Student: The target is a GYD domain-containing protein from the Terrabacteria group: MLFVTMLTIDPARNEETFEAIRQLQPPSGISVVAKYGLFGGRDAVVVYEATDAAGAMAFLTGTLCKLTGVVDTETFAAIALQ

The starting antibody, numbered sequentially along each chain, is: VH: QVQLQESGPGLVKPSETLSLTCTVSGGPFGLPKRLYGWIRQPPGKGLEWIGSISPSGSTNYNPSLKSRVTISVDTSKNQFSLKMNSMTAADTAVYYCARGVIYEDELIPGRRLVFFRYWGQGTLVTVSS VL: QSALTQPPSVSGAPGQRVAISCTGSSANIGAGNYVHWYQQLPRTAPKLLIYGNSRRASGVPDRFSGSQSGTSASLVITGLQPEDEADYFCQSYDNSLDAVVFGTGTKVTVL

Structure prediction before any mutation:
């Protein structure tokens, strides 16, 4: 299943948080498809695949929400447009 | 998309208890750093923060209202609630529920990031005899 | 309750620049707590405009900018538009009260 998580980052920790996202080591059952820094609205996005919604939630709560400098998240289930 | 909806009575008699519920939809309720708040606005006046609750049940209240306010959360229903005792005409206001962020940086003590990104439409509560 | 101080009103013609001050204390803005700004159109809920002193929320045009210095903050609107006519509130956290504090509010009128 494909997911998109938008991240809000503490302005004082922008570079530190971007480095943590670059170094991200996804747990078993998660495959990171893409990572981007954004200008305006939100600060970063992580696109990933998870085996199921429970695995995606565990990645969100156990990894993404705990990154130093990440202060808010918004997650969407997604489909690939081919 | 995230939506908040206030529900409860629009009319409360003096000395009685106001009870409002906010239902939150469009995403996970219980994420880290999430904050749920109640804010009111008397007609034609400014915004007054009443209090906030985390998904874990940790509360924080406006010191001027603390003695008569209780905020609670029910994560199984994606709801949080306000009870305010001893209502008077001065409590007539639009009551908003909101979802936001609480972030306290361990490396920069005394710096707090607390704001509300999503707001309900508000519900007018009139206190009248 | 204790509040952050804002001018009651400001006005400008379309295309002009207006600035809204938000004055706090050493217990809130001066303690390093961030300032956020909300726009409230008539008979609507507040909408997040600026967070973290200067970060624009989603969909907010770049003619809105925020800044902070010392115990004060400022919201600047350049290229003022008729739809910018609204009430604007700053907000921070007060460490001595252990509380969220809002500004007194500023009505922006577009002439």
């Amino acid at each position: 299943m494909l997911f998109v998580t938008m991240l809000t980052i503490d302005p004082a920790r922008n570079e530190e948080t971007f480095e943590a996202i670059r170094q991200l080591q996804p747990p078993s059952g998660i495959s990171v498809v893409a990572k981007y820094g954004l200008f305006g609205g939100r600060d970063a996005v992580v696109v990933y695949e998870a085996t199921d919604a429970a695995g995606a939630m565990a990645f969100l709560t156990g990894t993404l929400c705990k990154l130093t400098g990440v202060v808010d998240t918004e997650t969407f289930a997604a489909i690939a447009l081919q | 998309q995230v939506q908040l909806q206030e529900s409860g009575p629009g009319l409360v008699k003096p000395s009685e208890t106001l009870s409002l519920t906010c239902t939150v939809s469009g995403g996970p309720f219980g994420l880290p750093k999430r904050l749920y708040g109640w804010i009111r606005q008397p007609p034609g006046k400014g915004l007054e923060w009443i209090g906030s609750i985390s998904p874990s049940g940790s509360t924080n209240y406006n010191p001027s209202l603390k003695s008569r306010v209780t905020i609670s959360v029910d994560t199984s229903k994606n709801q949080f609630s306000l009870k305010m005792n001893s209502m008077t005409a001065a409590d007539t206001a639009v009551y908003y529920c909101a979802r936001g962020v609480i972030y306290e940086d361990e490396l920069i003590p005394g710096r707090r990031l607390v704001f509300f990104r999503y707001w309900g439409q508000g519900t007018l509560v009139t206190v009248s005899s | 309750q204790s509040a952050l101080t804002q001018p009651p009103s400001v006005s400008g013609a379309p295309g002009q620049r207006v600035a809204i001050s938000c004055t706090g204390s050493s217990a809130n803005i001066g303690a390093g707590n961030y300032v956020h700004w909300y726009q409230q159109l008539p008979r609507t809920a507040p909408k997040l405009l600026i967070y973290g002193n200067s970060r624009r929320a989603s969909g907010v045009p770049d003619r809105f900018s925020g800044s902070q210095s010392g115990t004060s903050a400022s919201l600047v609107i350049t290229g003022l538009q008729p739809e910018d006519e609204a009430d604007y509130f700053c907000q921070s956290y007060d460490n001595s009260l252990d509380a969220v504090v809002f500004g007194t509010g500023t009505k922006v009128t577009v002439l």

All structures and binding effects here are predictions from computer models, not measurements.

The first round combines VH L31->Y and R117->Y. L31 rests on target L60 and C65, while R117 salt-bridges target D72, hydrogen-bonds to T8 and lies against R42. Does this variant enhance binding?

Tutor: No, predicted binding drops sharply, and no reliable pose emerges. Losing the salt bridge or crowding position 31 could be responsible.

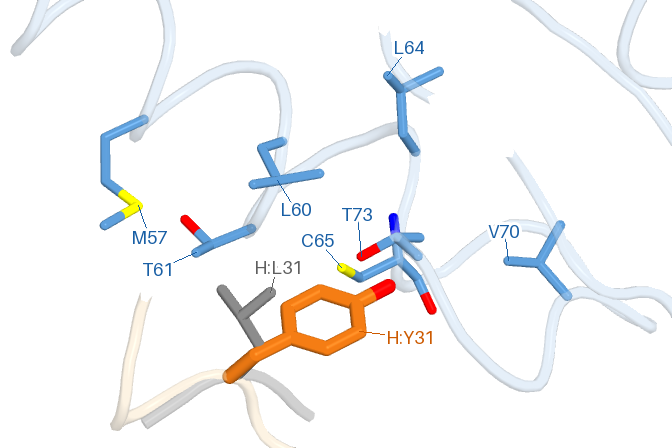
VH L31->Y overlaid on the parent pose near target L60 and C65, with the old side chain gray, the new one orange and target residues blue. Throughout, dashed lines are the polar contacts of just the one model drawn; the text goes by what most predictions agree on, which may be fewer bonds.

Student: Next come VH V101->T and L107->E. V101 touches target V71 and D72, and L107 touches target R13. Improvement or regression?

Tutor: A predicted improvement, so this becomes the parent sequence. T101 keeps valine's contacts, while E107 adds a salt bridge to R13. VH Y103 gains a hydrogen bond to target D10, and VH L113 leaves target V71. The charge pairing plausibly helps, though neither mutation is tested alone.

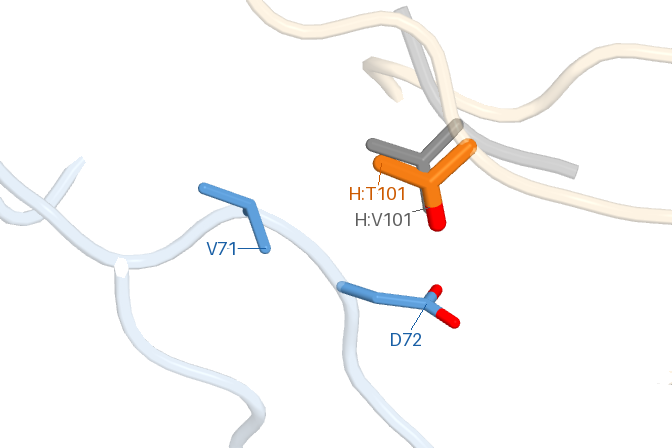
VH V101->T beside target V71 and D72.

Student: VH G26 and R111 only graze target E74 and A12, respectively. Do G26->S and R111->H undermine the parent sequence?

Tutor: No, the variant keeps pace in the predictions and is not adopted. S26 makes no lasting contact, H111 settles against A12, and VH Y103 loses its hydrogen bond. Small gains and losses may cancel.

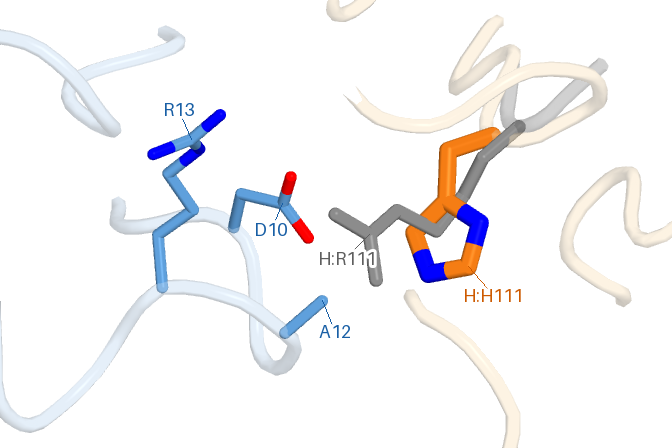
VH R111->H near target D10, A12 and R13.

Student: VL Y34 hydrogen-bonds to target D10 and touches P11, while VL A57 brushes target G41. With Y34->F and A57->L, does the antibody hold on as well?

Tutor: No, its predicted hold is much weaker. F34 still touches P11 but lacks the hydroxyl for D10, which also loses its bond to VH Y103. L57 still just brushes G41, so I suspect the lost hydrogen bonds.

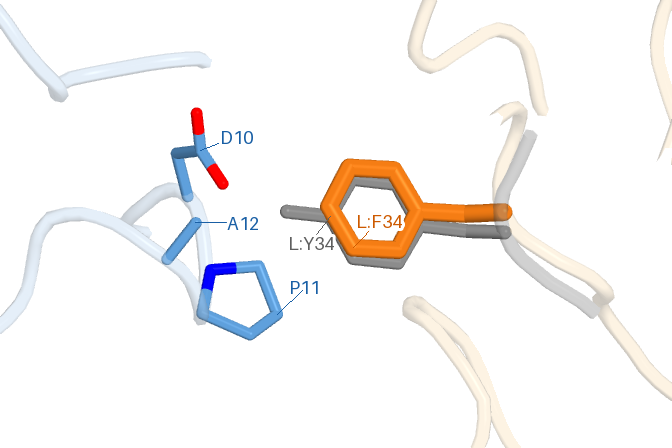
VL Y34->F beside target D10, P11 and A12.

Student: VH R99 salt-bridges target E74, and VH T101 sits against target V71 and D72. Are R99->Y and T101->I likely to strengthen binding?

Tutor: No, they probably weaken it greatly, and the model finds no convincing pose. Tyrosine cannot replace the positive charge facing E74, and isoleucine adds bulk; either might matter.

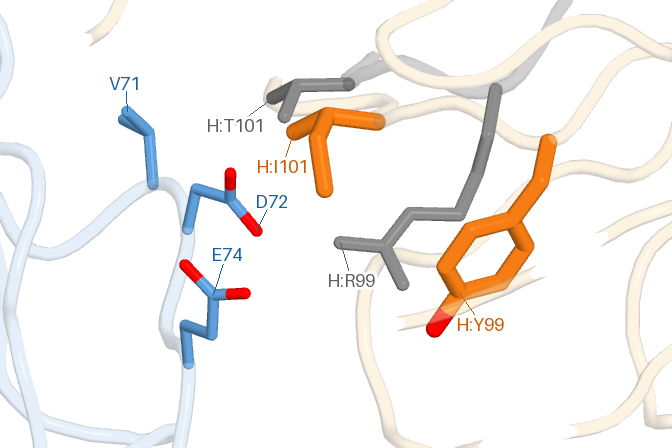
VH T101->I and R99->Y near target V71, D72 and E74.

Student: VH P28 contacts target M57, and VH Y118 hydrogen-bonds to target R42 and E74. Do P28->I and Y118->F enhance binding?

Tutor: Yes, the predicted gain is large, and both enter the parent sequence. I28 stays against M57, while F118 only skims R42 and E74. Isoleucine may suit the greasy methionine better, but the contacts leave the size of the gain unexplained, and neither mutation can take sole credit.

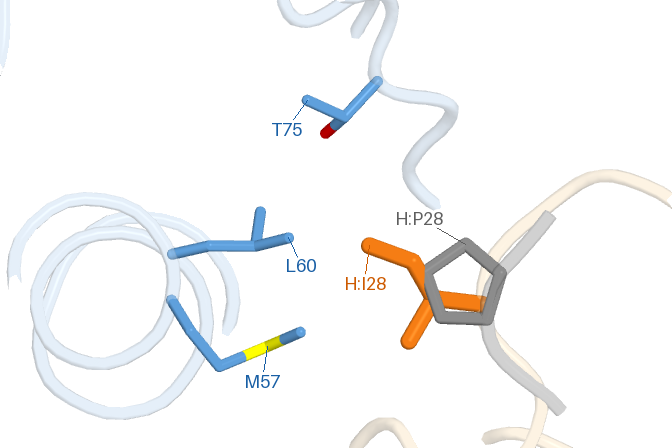
VH P28->I near target M57, L60 and T75.

Student: VH R34 salt-bridges target D72 and hydrogen-bonds to the T73 backbone. Is R34->Y an improvement or a regression?

Tutor: A severe predicted regression, with no trustworthy pose. This mutation stands alone, suggesting that arginine's charge and reach matter here.

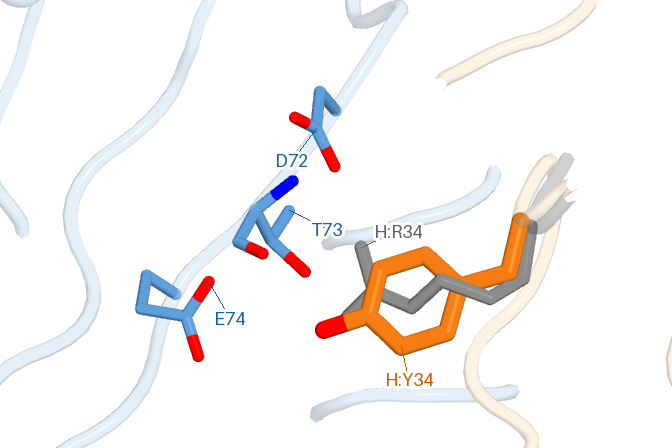
VH R34->Y overlaid on the parent pose beside target D72, T73 and E74.

Student: Now VH L31->I accompanies R117->Y. L31 lies against the target's L60 helix, and R117 contacts target T8, R42 and D72. Does this pair undermine the parent sequence?

Tutor: Yes, heavily, according to the model. The antibody sits differently, with I31 on target N14, E15 and F18, and Y117 on P11 and A12. Losing the bridge to D72 may unsettle the original arrangement, although isoleucine's branching could contribute.

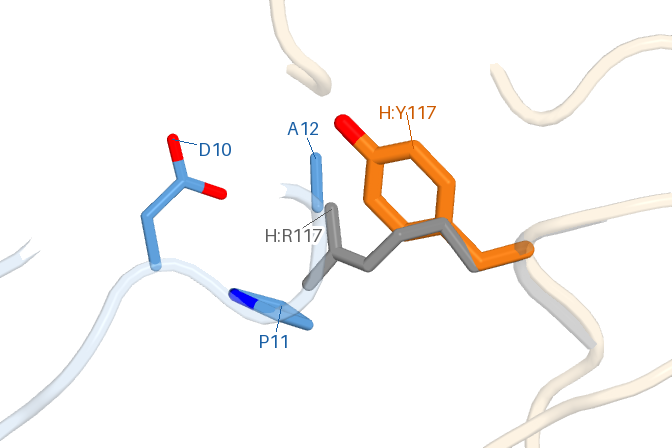
VH R117->Y near target D10, P11 and A12, with the old binder overlaid on the new pose.

Student: What about replacing that same arginine, VH R117->Y, alongside VL R56->Y, where R56 hardly reaches target G41? Does the antibody hold on as well?

Tutor: No, far less well in the prediction. Y56 remains marginal. Y117 touches and hydrogen-bonds to target D72, but the salt bridge and the T8 and R42 contacts disappear, as does VH Y103's hydrogen bond. R117->Y has now fared badly with different partners, which implicates it without isolating it.

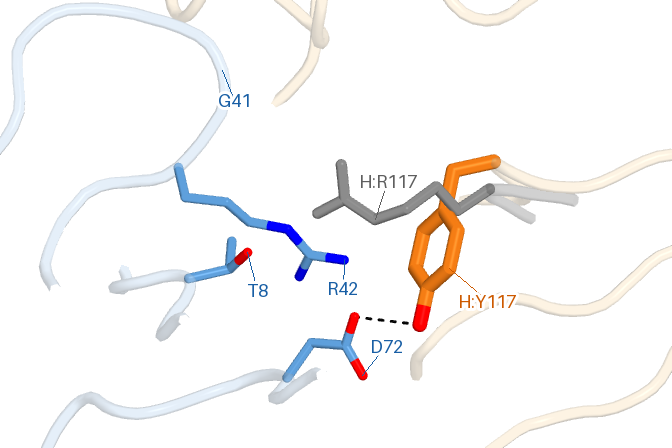
VH R117->Y among target T8, G41, R42 and D72.

Student: VH R99 pairs with target E74, and VH D105 pairs with target R13 while lying near the like-charged D10. Are R99->F and D105->F likely to strengthen binding?

Tutor: No, they probably weaken it drastically, leaving no dependable pose. Phenylalanine can sustain neither salt bridge, which presumably outweighs any relief from repulsion.

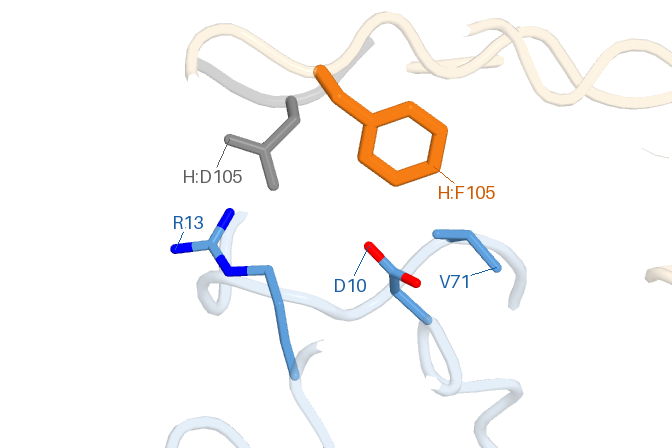
VH D105->F near target D10, R13 and V71.

Student: VL Y51, in the framework, leans on target T8 and hydrogen-bonds to D43. Does Y51->H enhance binding?

Tutor: Yes, predicted binding improves, and H51 joins the parent sequence. It only brushes target T8 and G41, without the D43 bond. A smaller ring might fit more comfortably, but the contacts do not explain the gain.

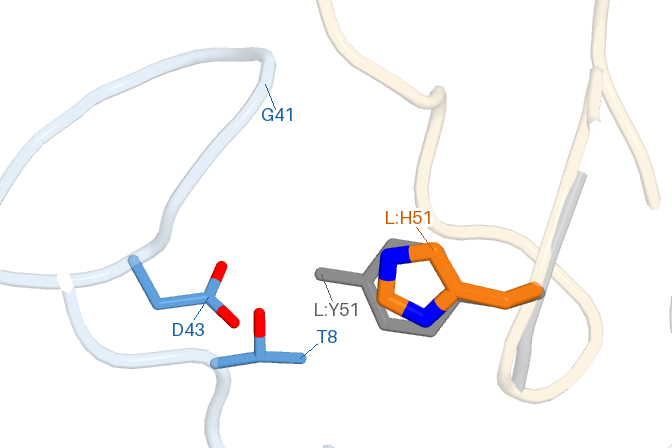
VL Y51->H near target T8, G41 and D43.

Student: VH L31 touches target L60, and VH E107 salt-bridges target R13 while sitting near E16. Are L31->F and E107->R an improvement or a regression?

Tutor: A large predicted regression. F31 spreads over L60, T61 and C65, and R107 bridges to E16 but now faces the positive R13. VH K33 also slips off target V71. The charge reversal is a plausible cause, though the larger ring may share the blame.

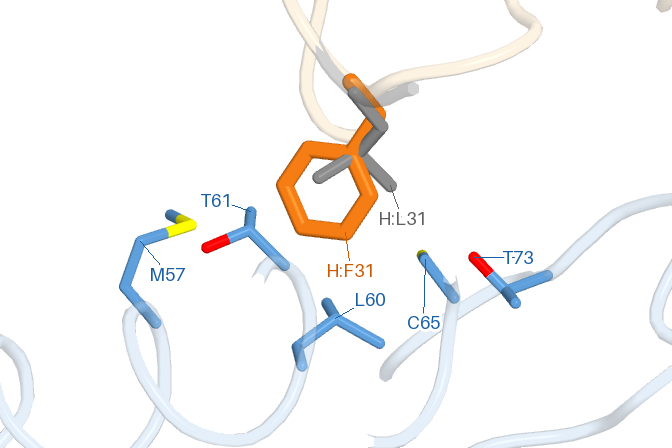
VH L31->F near target L60, T61 and C65.

Student: VH R34 grips target D72 and the T73 backbone. VL R55 salt-bridges target D43, touches P11, and hydrogen-bonds to N14 and the I9 backbone. Do VH R34->A and VL R55->Y undermine the parent sequence?

Tutor: Yes, predicted binding suffers greatly. The pose shifts, A34 has no stable contact, and Y55 rests on target R13. The bridge from VH R99 to target E74 goes too. Removing both polar anchors probably lets the antibody slide.

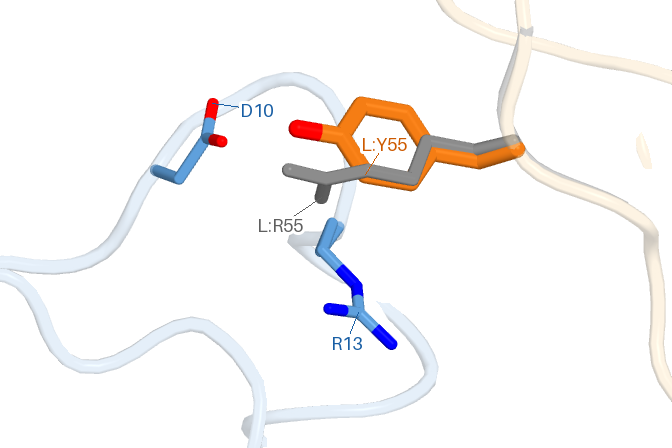
VL R55->Y near target D10 and R13, with the old binder overlaid on the new pose.

Student: VH Y103 hydrogen-bonds to target D10 and covers D10, G69, V70 and V71. Does Y103->N hold on as well?

Tutor: No, the modelled hold is weaker. N103 retains only V71, and VH K33 loses its bond to the target's C65 backbone. Asparagine seems too short to span this surface.

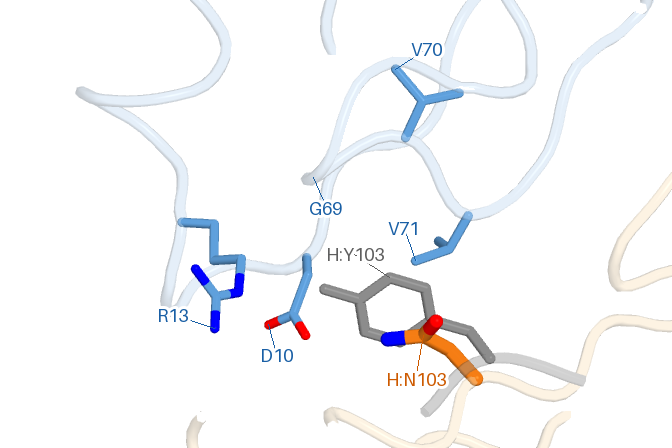
VH Y103->N near target D10, G69, V70 and V71.

Student: Is VH R34->P, replacing the arginine that engages target D72 and T73, likely to strengthen binding?

Tutor: No, it probably weakens it greatly, and no credible pose appears. Like tyrosine and alanine, proline lacks the charge to pair with D72, and it may also distort the loop.

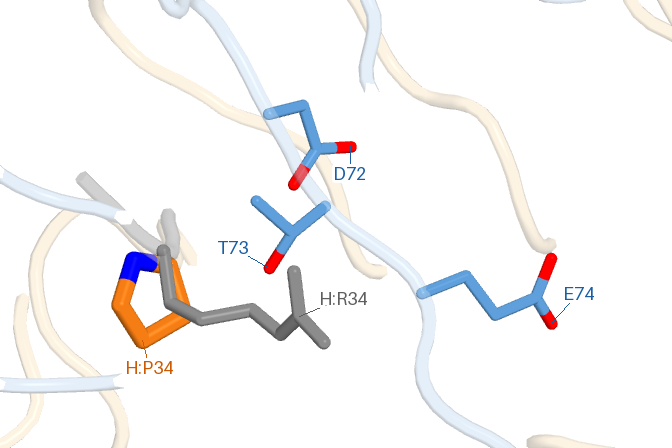
VH R34->P beside target D72, T73 and E74.

Student: Which design comes out best overall?

Tutor: The one carrying VH P28->I, V101->T, L107->E and Y118->F with VL Y51->H. It has a confidently modelled interface and far better predicted binding than the start: VH: QVQLQESGPGLVKPSETLSLTCTVSGGIFGLPKRLYGWIRQPPGKGLEWIGSISPSGSTNYNPSLKSRVTISVDTSKNQFSLKMNSMTAADTAVYYCARGTIYEDEEIPGRRLVFFRFWGQGTLVTVSS VL: QSALTQPPSVSGAPGQRVAISCTGSSANIGAGNYVHWYQQLPRTAPKLLIHGNSRRASGVPDRFSGSQSGTSASLVITGLQPEDEADYFCQSYDNSLDAVVFGTGTKVTVL

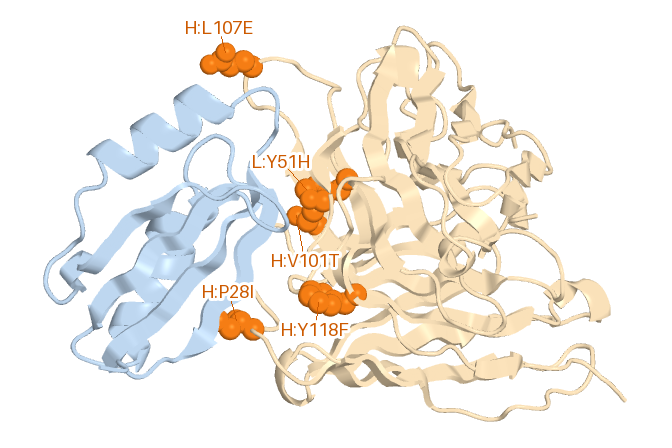
The final complex, with the target pale blue, the binder pale orange and side chains that differ from the start as orange spheres.

Student: So what does this target want from a binder?

Tutor: The predictions favor matched charges: arginines at VH 34 and 117 for target D72, at VH 99 for E74 and at VL 55 for D43, plus acidic residues at VH 105 and 107 for R13. They favor tyrosines at VH 103 and VL 34 for target D10, and VH K33 for the C65 and V70 backbone. Aliphatic VH I28 and L31 suit target M57 and L60, while threonine fits at VH 101, histidine at VL 51, and VH 118 can do without a hydroxyl.

They argue against trading salt bridges for aromatic rings, placing positive charge at VH 107, or shrinking VH Y103. Support is most direct for VH R34, VH Y103 and VL H51, whose positions are tested alone; the rest is inferred from paired mutations and modelled contacts.